The target is a STAS/SEC14 domain-containing protein from Bacteroidota.

Target sequence: MKLLFEHDKADLYFNQETNSIELIWKKYQDADTYKLLFTKGIEFLKDFGATGWLSDIRKEGVVGPSSSRWLQDEAIPKAIGYGLSRIAVVMDSDIFKQVYVGSINKKTENKMMNHFDSLENARDWLALSNTTLENA

Starting minibinder sequence: PTQEDIEILQELIKQLQAIISLLKQQGLNEKDLELNAERLRQFRAEAENTVKEAGFSDSNPLVVEIRKLLEEAKKVIEKKLKEVRARNS

Structure prediction before any mutation:
């Protein structure tokens, strides 16, 4: 796994085993930082030809409505256009995050996004796309 | 405030209603309730910033409803937290 970008609020990685960009949130952040990290991550997704995305949102905090709208209306569609096919979200039993993720998943294709309580489970699911094709 | 700003407040109300329903429904442990209390503080900050930036008055019915729901969510969490701590003592 390769570190792509280091920031106080989050780090970005490329995981070759899952062909995914991984955004690992470390702290609550503002809208400008939110957009910065996703924009850089999507540029990396394009450059690496990544088909998966992992967000660890356990330390992300509550995302404001302008950032949420931007993510749903602009960021996710752009990433899909570059070849994104699966989104894994790592989250705790945080009711606010359940509602937030549910609202995003409603506007995204249902089979595309899943949530998990660990990085390991999320990465296993992202890897299944290649294994499923080989086993079918 | 714009029509988009109004829609944002309406979405916040829907989210708060769903959050309150889940808070009342789920059997959350003390750590989960403490996490949800912190998330509610963050949600309130984001909601109040939205109200301020869009220029809504304090008397706007959507603002009043949001603040009512924020207080309701706070009370639900506080009540459940007291109950869980009493059971664990």
């Amino acid at each position: 796994m390769k570190l792509l970008f280091e920031h106080d609020k989050a780090d970005l990685y490329f995981n070759q085993e899952t062909n995914s960009i991984e955004l690992i949130w470390k702290k609550y952040q503002d809208a400008d930082t939110y957009k910065l990290l996703f924009t850089k991550g999507i540029e990396f997704l394009k450059d690496f030809g990544a088909t998966g995305w992992l967000s660890d949102i356990r330390k992300e905090g509550v995302v404001g409505p302008s950032s949420s709208r931007w993510l749903q209306d602009e960021a996710i569609p752009k990433a899909i256009g570059y070849g994104l096919s699966r989104i894994a979200v790592v989250m705790d039993s945080d009711i606010f995050k359940q509602v937030y993720v549910g609202s995003i998943n409603k506007k995204t294709e249902n089979k595309m996004m899943n949530h998990f309580d660990s990085l390991e489970n999320a990465r296993d699911w992202l890897a299944l796309s290649n294994t499923t094709l080989e086993n079918a | 405030p714009t029509q988009e700003d109004i829609e944002i407040l309406q979405e916040l109300i829907k989210q708060l209603q769903a959050i309150i329903s889940l808070l009342k429904q789920q059997g959350l442990n003390e750590k989960d309730l403490e996490l949800n209390a912190e998330r509610l503080r963050q949600f309130r900050a984001e909601a109040e910033n939205t109200v301020k930036e869009a220029g809504f008055s304090d008397s706007n019915p959507l603002v009043v409803e949001i603040r009512k729901l924020l207080e309701e969510a706070k009370k639900v969490i506080e009540k459940k937290l007291k109950e869980v701590r009493a059971r664990n003592s």

Every structure here is computed, and every verdict on binding comes from a prediction about the interface, not from a measurement.

## Variant 1: Leu12Gln and Asp32Glu

What happens when the starting binder, our first working design, takes Leu12Gln in helix 1 and Asp32Glu in helix 2?

Prediction: The modelled interface deteriorates, and neither edit is kept. Gln12 still rests against target Pro65, but Glu32 loses aspartate's faint touch on target Ser93, and binder Arg39 stops packing against target Asp94. A polar amide may suit the nonpolar proline ring less well than leucine does, though the two edits are not separated here.

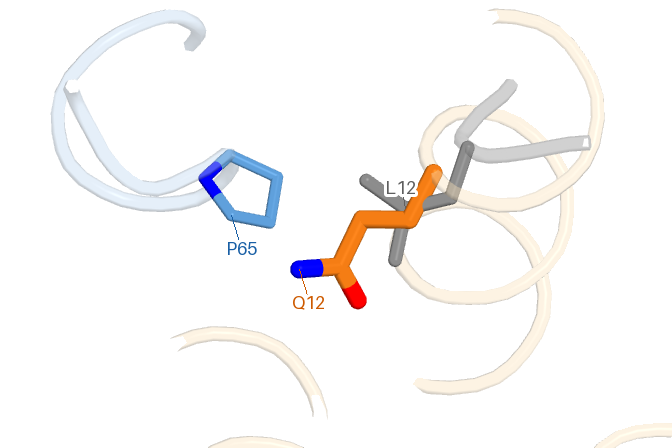
Leu12Gln beside target Pro65, with the old side chain gray, the new one orange and the target blue. Here and below, any dashes link polar atoms that lie close in one sampled model; some don't hold up in repeat predictions, and the text doesn't count them.

## Variant 2: Gln15Leu and Thr50Leu

How does the binder fare with a new leucine in each helix, through Gln15Leu and Thr50Leu?

Prediction: Predicted affinity falls sharply, so the pair is dropped. Gln15 lies against target Val99, whereas Leu15 only grazes Val99 and Pro65. Leu50 loses threonine's contact with target Pro65, and binder Glu46 leaves target Gly64. Binder Asn36 shifts from target Phe96 to Ile95, and binder Arg39 gains a hydrogen bond to the target's Glu60 backbone. Extra hydrophobic surface seems of little use unless it settles against the target.

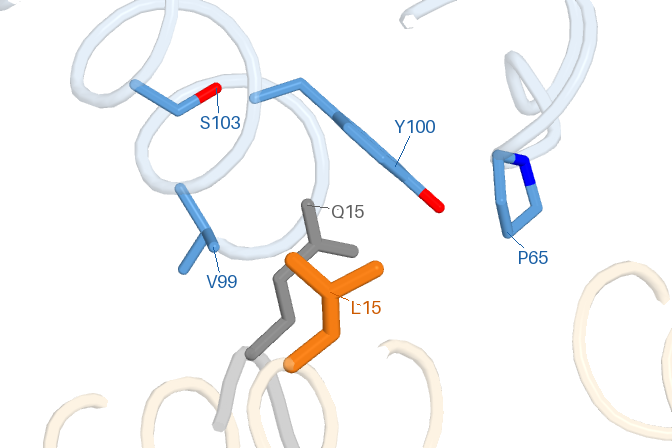
Gln15Leu with target Pro65, Val99, Tyr100 and Ser103.

## Variant 3: Gln15Glu and Asp32Glu

What about two glutamates, Gln15Glu and Asp32Glu?

Prediction: Predicted affinity is about the same, and the working design stands. Glu15, similar in shape to glutamine, keeps the contact with target Val99. Glu32 now packs against target Ser93 and hydrogen-bonds to it, without an evident net benefit.

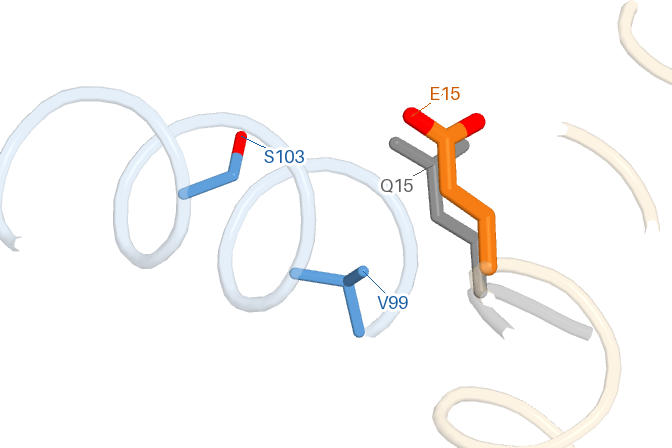
Gln15Glu with target Val99 and Ser103.

## Variant 4: Gln42Glu

Does it matter if Gln42Glu turns an amide in helix 2 into an acid?

Prediction: The predicted effect is neutral, and Gln42 stays. Either residue lies against target Tyr28 and Val62 and hydrogen-bonds to the Val62 backbone, suggesting that shape matters more here than charge.

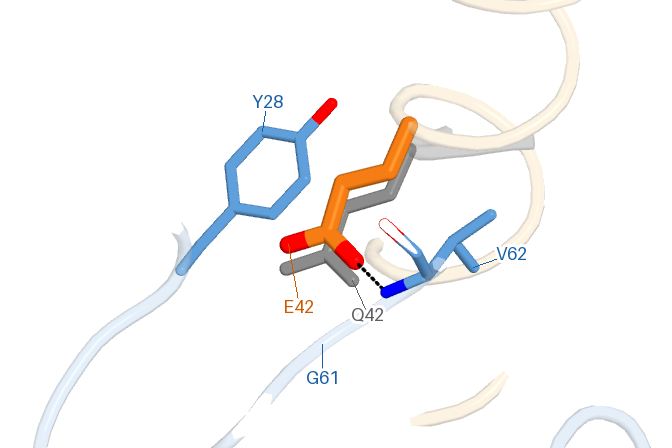
Gln42Glu with target Tyr28, Gly61 and Val62.

## Variant 5: Asn36Gln

What follows when Asn36Gln lengthens a helix 2 side chain by one carbon?

Prediction: Predicted affinity rises, and Gln36 enters the working design. It keeps asparagine's contact with target Phe96 and adds a hydrogen bond to the backbone of target Ile95, although binder Leu28 loses touch with Ile95. The extra length probably brings the amide within reach of the backbone.

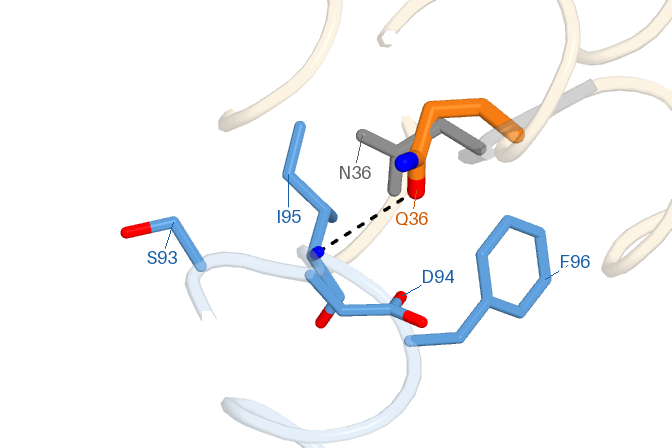
Asn36Gln with target Ser93, Asp94, Ile95 and Phe96.

## Variant 6: Gln26Lys

How does the loop after the binder's first helix respond to the positive charge of Gln26Lys?

Prediction: Predicted affinity holds steady, so the edit is left out. Lys26 touches target Ile95, as glutamine does, and adds a hydrogen bond to target Gln98. Such a bond may gain little if it merely replaces bonds to water.

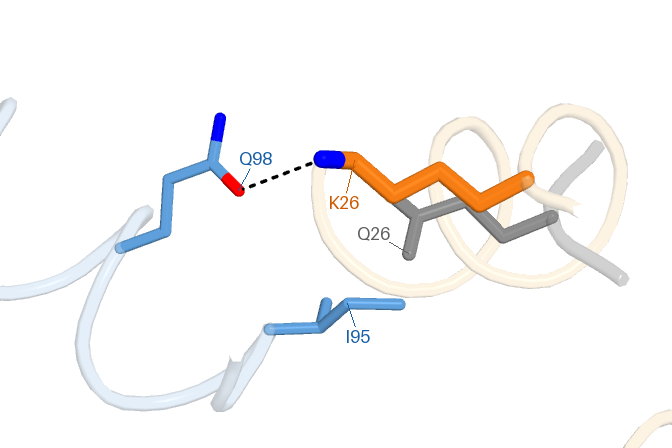
Gln26Lys with target Ile95 and Gln98.

## Variant 7: Arg39Leu

What if Arg39Leu swaps a charged side chain in helix 2 for a nonpolar one?

Prediction: The modelled interface is about as good as before, and Arg39 is retained. Leucine gives up the salt bridge to target Asp94 but still packs against target Val62, Asp94 and Phe96. Binder Gln36 loses its Phe96 contact. Much of arginine's contribution may therefore come from its long hydrocarbon stem.

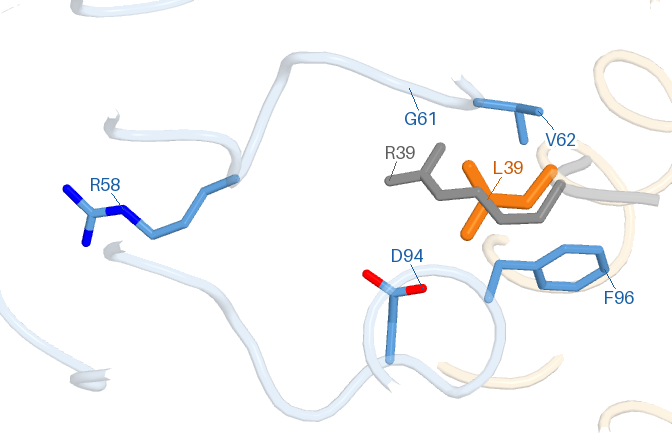
Arg39Leu with target Arg58, Gly61, Val62, Asp94 and Phe96.

## Variant 8: Glu11Asp and Leu12Tyr

Where do the neighbouring helix 1 edits Glu11Asp and Leu12Tyr lead?

Prediction: The modelled interface improves, and both are carried forward. Glu11 only brushes target Ser103, whereas Asp11 meets target Pro65 and forms a salt bridge with target Arg69. Tyr12 keeps leucine's contact with Pro65, and aromatic rings often sit well against proline. Either edit could be responsible.

Other contacts rearrange too. Binder Ile8 moves from target Pro65 to Ser66, binder Gln26 hydrogen-bonds to target Gln98, and binder Arg39 comes near the like charge of target Lys97.

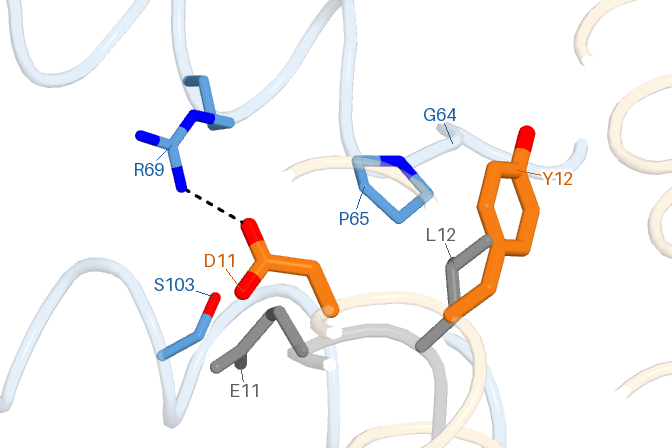
Glu11Asp and Leu12Tyr with target Gly64, Pro65, Arg69 and Ser103.

## Variant 9: Ile8Trp and Gln26Phe

What do aromatic rings bring to helix 1 and the loop, with Ile8Trp and Gln26Phe?

Prediction: The predicted effect is strongly negative, and both are discarded. Trp8 adds target Pro65 to isoleucine's Ser66 contact. Phe26 stays against target Ile95 but cannot keep the hydrogen bond to target Gln98. These modest changes do not explain so large a drop, and neither edit can be singled out.

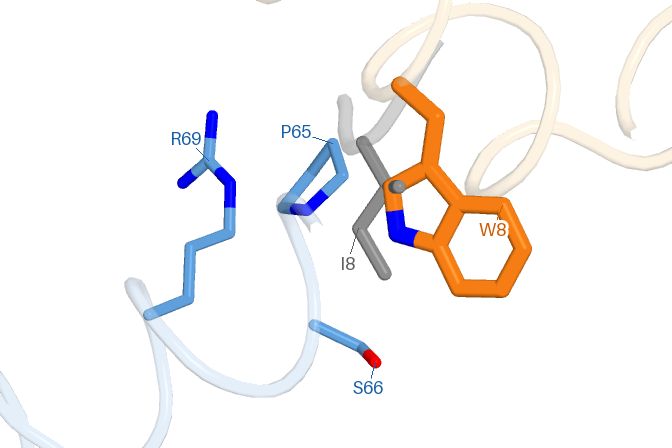
Ile8Trp with target Pro65, Ser66 and Arg69.

## Variant 10: Ile19Tyr

And a single aromatic edit in helix 1, Ile19Tyr?

Prediction: Predicted affinity is much lower, so Ile19 remains. Isoleucine touches target Ile95, Phe96 and Val99, while tyrosine misses Val99. Binder Gln36 also trades its hydrogen bond to the target's Ile95 backbone for one to Asp94. The larger, hydroxyl-tipped ring probably fits this hydrophobic patch poorly and disturbs its neighbours.

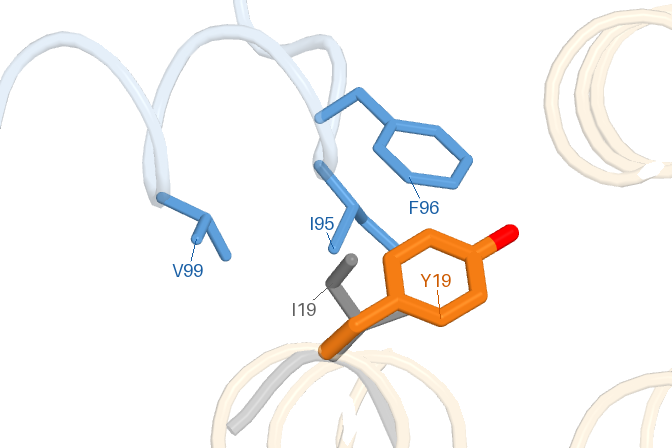
Ile19Tyr with target Ile95, Phe96 and Val99.

## Variant 11: Gln42Glu

How does Gln42Glu behave now that the binder carries Asp11, Tyr12 and Gln36?

Prediction: Again predicted affinity hardly moves, and the edit is not adopted. Glu42 keeps the packing and backbone hydrogen bond at target Val62 but loses target Tyr28. Binder Glu46 gains a hydrogen bond to the backbone of target Gly64, which may offset that loss.

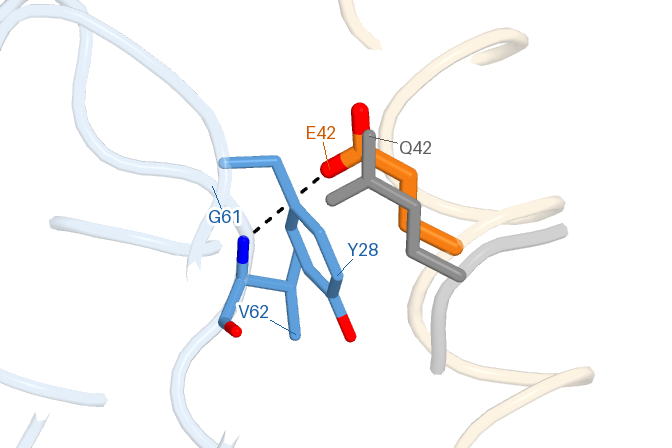
Gln42Glu beside target Tyr28, Gly61 and Val62.

## Variant 12: Leu40Arg

What comes of placing a charge in helix 2 with Leu40Arg?

Prediction: The predicted effect is roughly nil, and Leu40 stays. Both side chains lie against target Phe96. Arginine's stem or its flat charged group can rest on an aromatic ring, which may let it stand in for leucine.

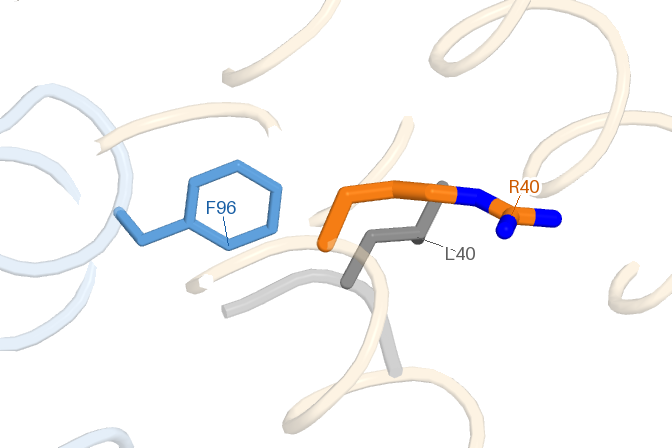
Leu40Arg with target Phe96.

## Variant 13: Arg39Val

What does a small, branched side chain do in helix 2, with Arg39Val?

Prediction: Predicted affinity falls, and the working design keeps arginine. Val39 touches only target Phe96, losing the packing against Val62 and Asp94, the Asp94 salt bridge and the hydrogen bond to the Glu60 backbone. Removing the charge near target Lys97 evidently does not compensate. Since leucine is tolerated in variant 7, valine's short reach is a likelier cause than its lack of charge.

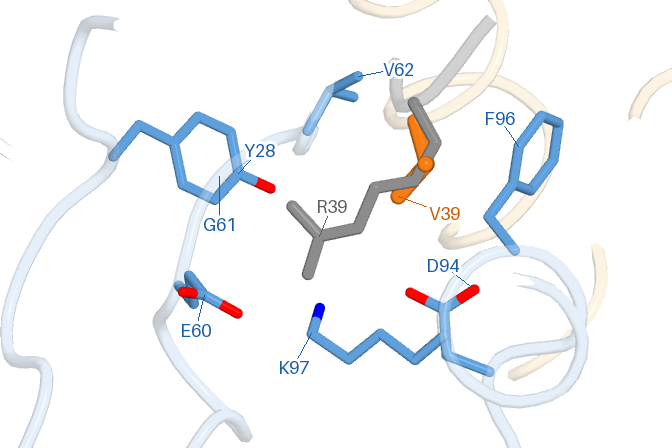
Arg39Val with target Tyr28, Glu60, Gly61, Val62, Asp94, Phe96 and Lys97.

## Variant 14: Gln36Arg and Phe43Leu

How does helix 2 take Gln36Arg together with Phe43Leu?

Prediction: The modelled interface deteriorates severely, and neither edit survives. In the working design, Gln36 hydrogen-bonds to the target's Ile95 backbone and Phe43 lies against target Val62 and Phe96. The variant cannot be placed reliably on the target, so its contacts are unknown. Disrupting either interaction, or both, could be the cause.

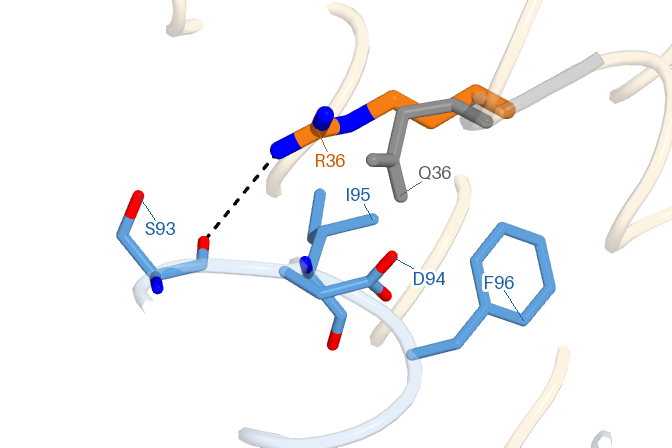
Gln36Arg with target Ser93, Asp94, Ile95 and Phe96.

## Variant 15: Gln15Ile and Asp32Glu

What results when Gln15Ile in helix 1 accompanies Asp32Glu in helix 2?

Prediction: Predicted affinity is higher, and both edits join the working design. Ile15 spans target Pro65 and Val99, where glutamine meets only Val99. Glu32 reaches target Ser93, while Asp32 has no stable contact. Binder Ile8 regains target Pro65, and binder Leu28 and Gln36 settle against target Ile95, although binder Ile19 and Arg39 lose packing against target Val99 and Asp94, respectively.

Isoleucine's fit between two nonpolar residues is a plausible explanation. However, Asp32Glu is never tested alone, so the credit belongs to the pair.

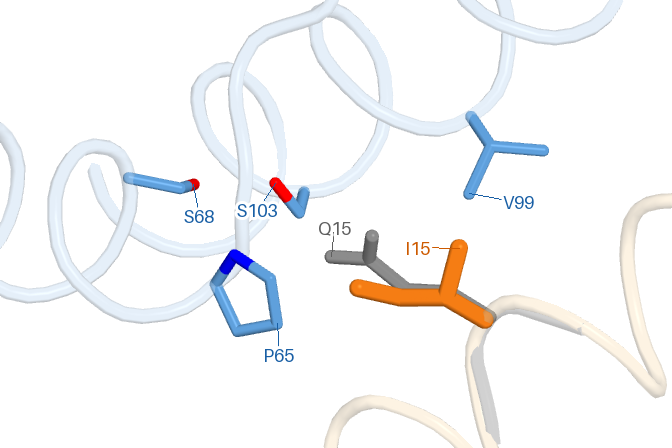
Gln15Ile with target Pro65, Ser68, Val99 and Ser103.

## Variant 16: Leu23Val

What is the effect of shortening a helix 1 side chain with Leu23Val?

Prediction: Predicted affinity is essentially unchanged, and Leu23 stays. Valine still reaches target Ile95, and binder Ile19 recovers its contact with target Val99. Either aliphatic residue appears to serve here.

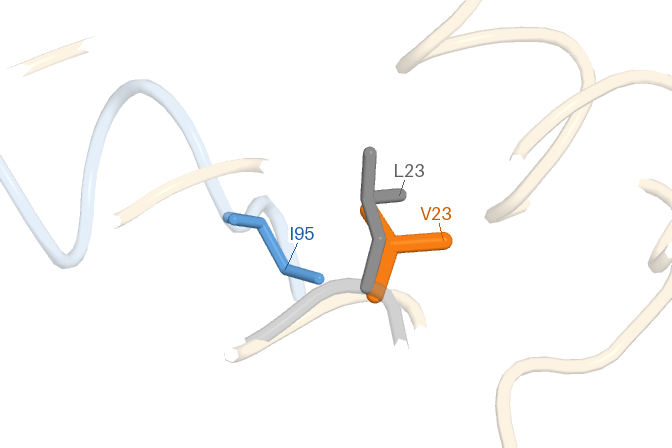
Leu23Val with target Ile95.

## What this target wants from a binder

The best design is variant 15, carrying Glu11Asp, Leu12Tyr, Gln15Ile, Asp32Glu and Asn36Gln. Its predicted affinity is far higher than the starting binder's, and its interface is modelled with confidence.

Final sequence: PTQEDIEILQDYIKILQAIISLLKQQGLNEKELELQAERLRQFRAEAENTVKEAGFSDSNPLVVEIRKLLEEAKKVIEKKLKEVRARNS

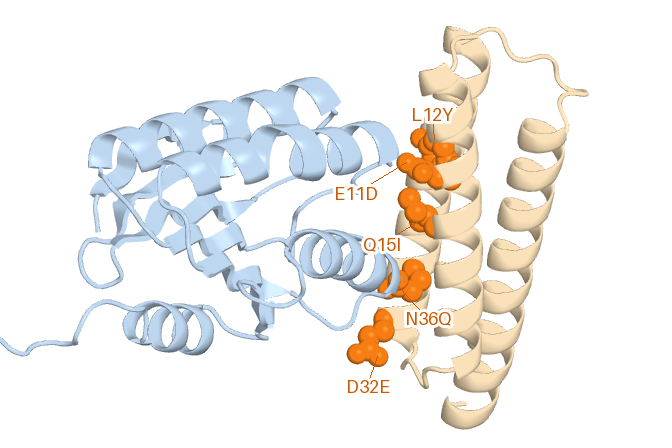
The whole final complex, with the target pale blue, the binder pale orange and the side chains that differ from the start as orange spheres.

The predictions favor well-fitted nonpolar side chains over the target's Ile95, Phe96 and Val99. Binder Ala18, Ile19, Leu22, Leu23, Leu28, Leu40 and Phe43 cover this patch, with valine tolerated at 23 and arginine at 40. Around target Pro65, they favor binder Ile8, Tyr12 and Ile15, alongside the acids Glu7 and Asp11, which pair with target Arg69. The support for the new residues at 11, 12, 15 and 32 comes only from paired edits.

Along binder helix 2, the predictions favor reach. Glutamine at 36 hydrogen-bonds to the target backbone at Ile95 and Phe96, and is the only gain traced to a single edit. Position 39 suits arginine or leucine, both long enough to span target Val62 and Phe96. Position 42 accepts glutamine or glutamate for bonding to the target's Val62 backbone.

In the binder, the predictions disfavor tyrosine at 19 and valine at 39. They also disfavor Leu12Gln with Asp32Glu and, more strongly, Gln15Leu with Thr50Leu, Ile8Trp with Gln26Phe, and Gln36Arg with Phe43Leu, though the blame within each pair is unresolved.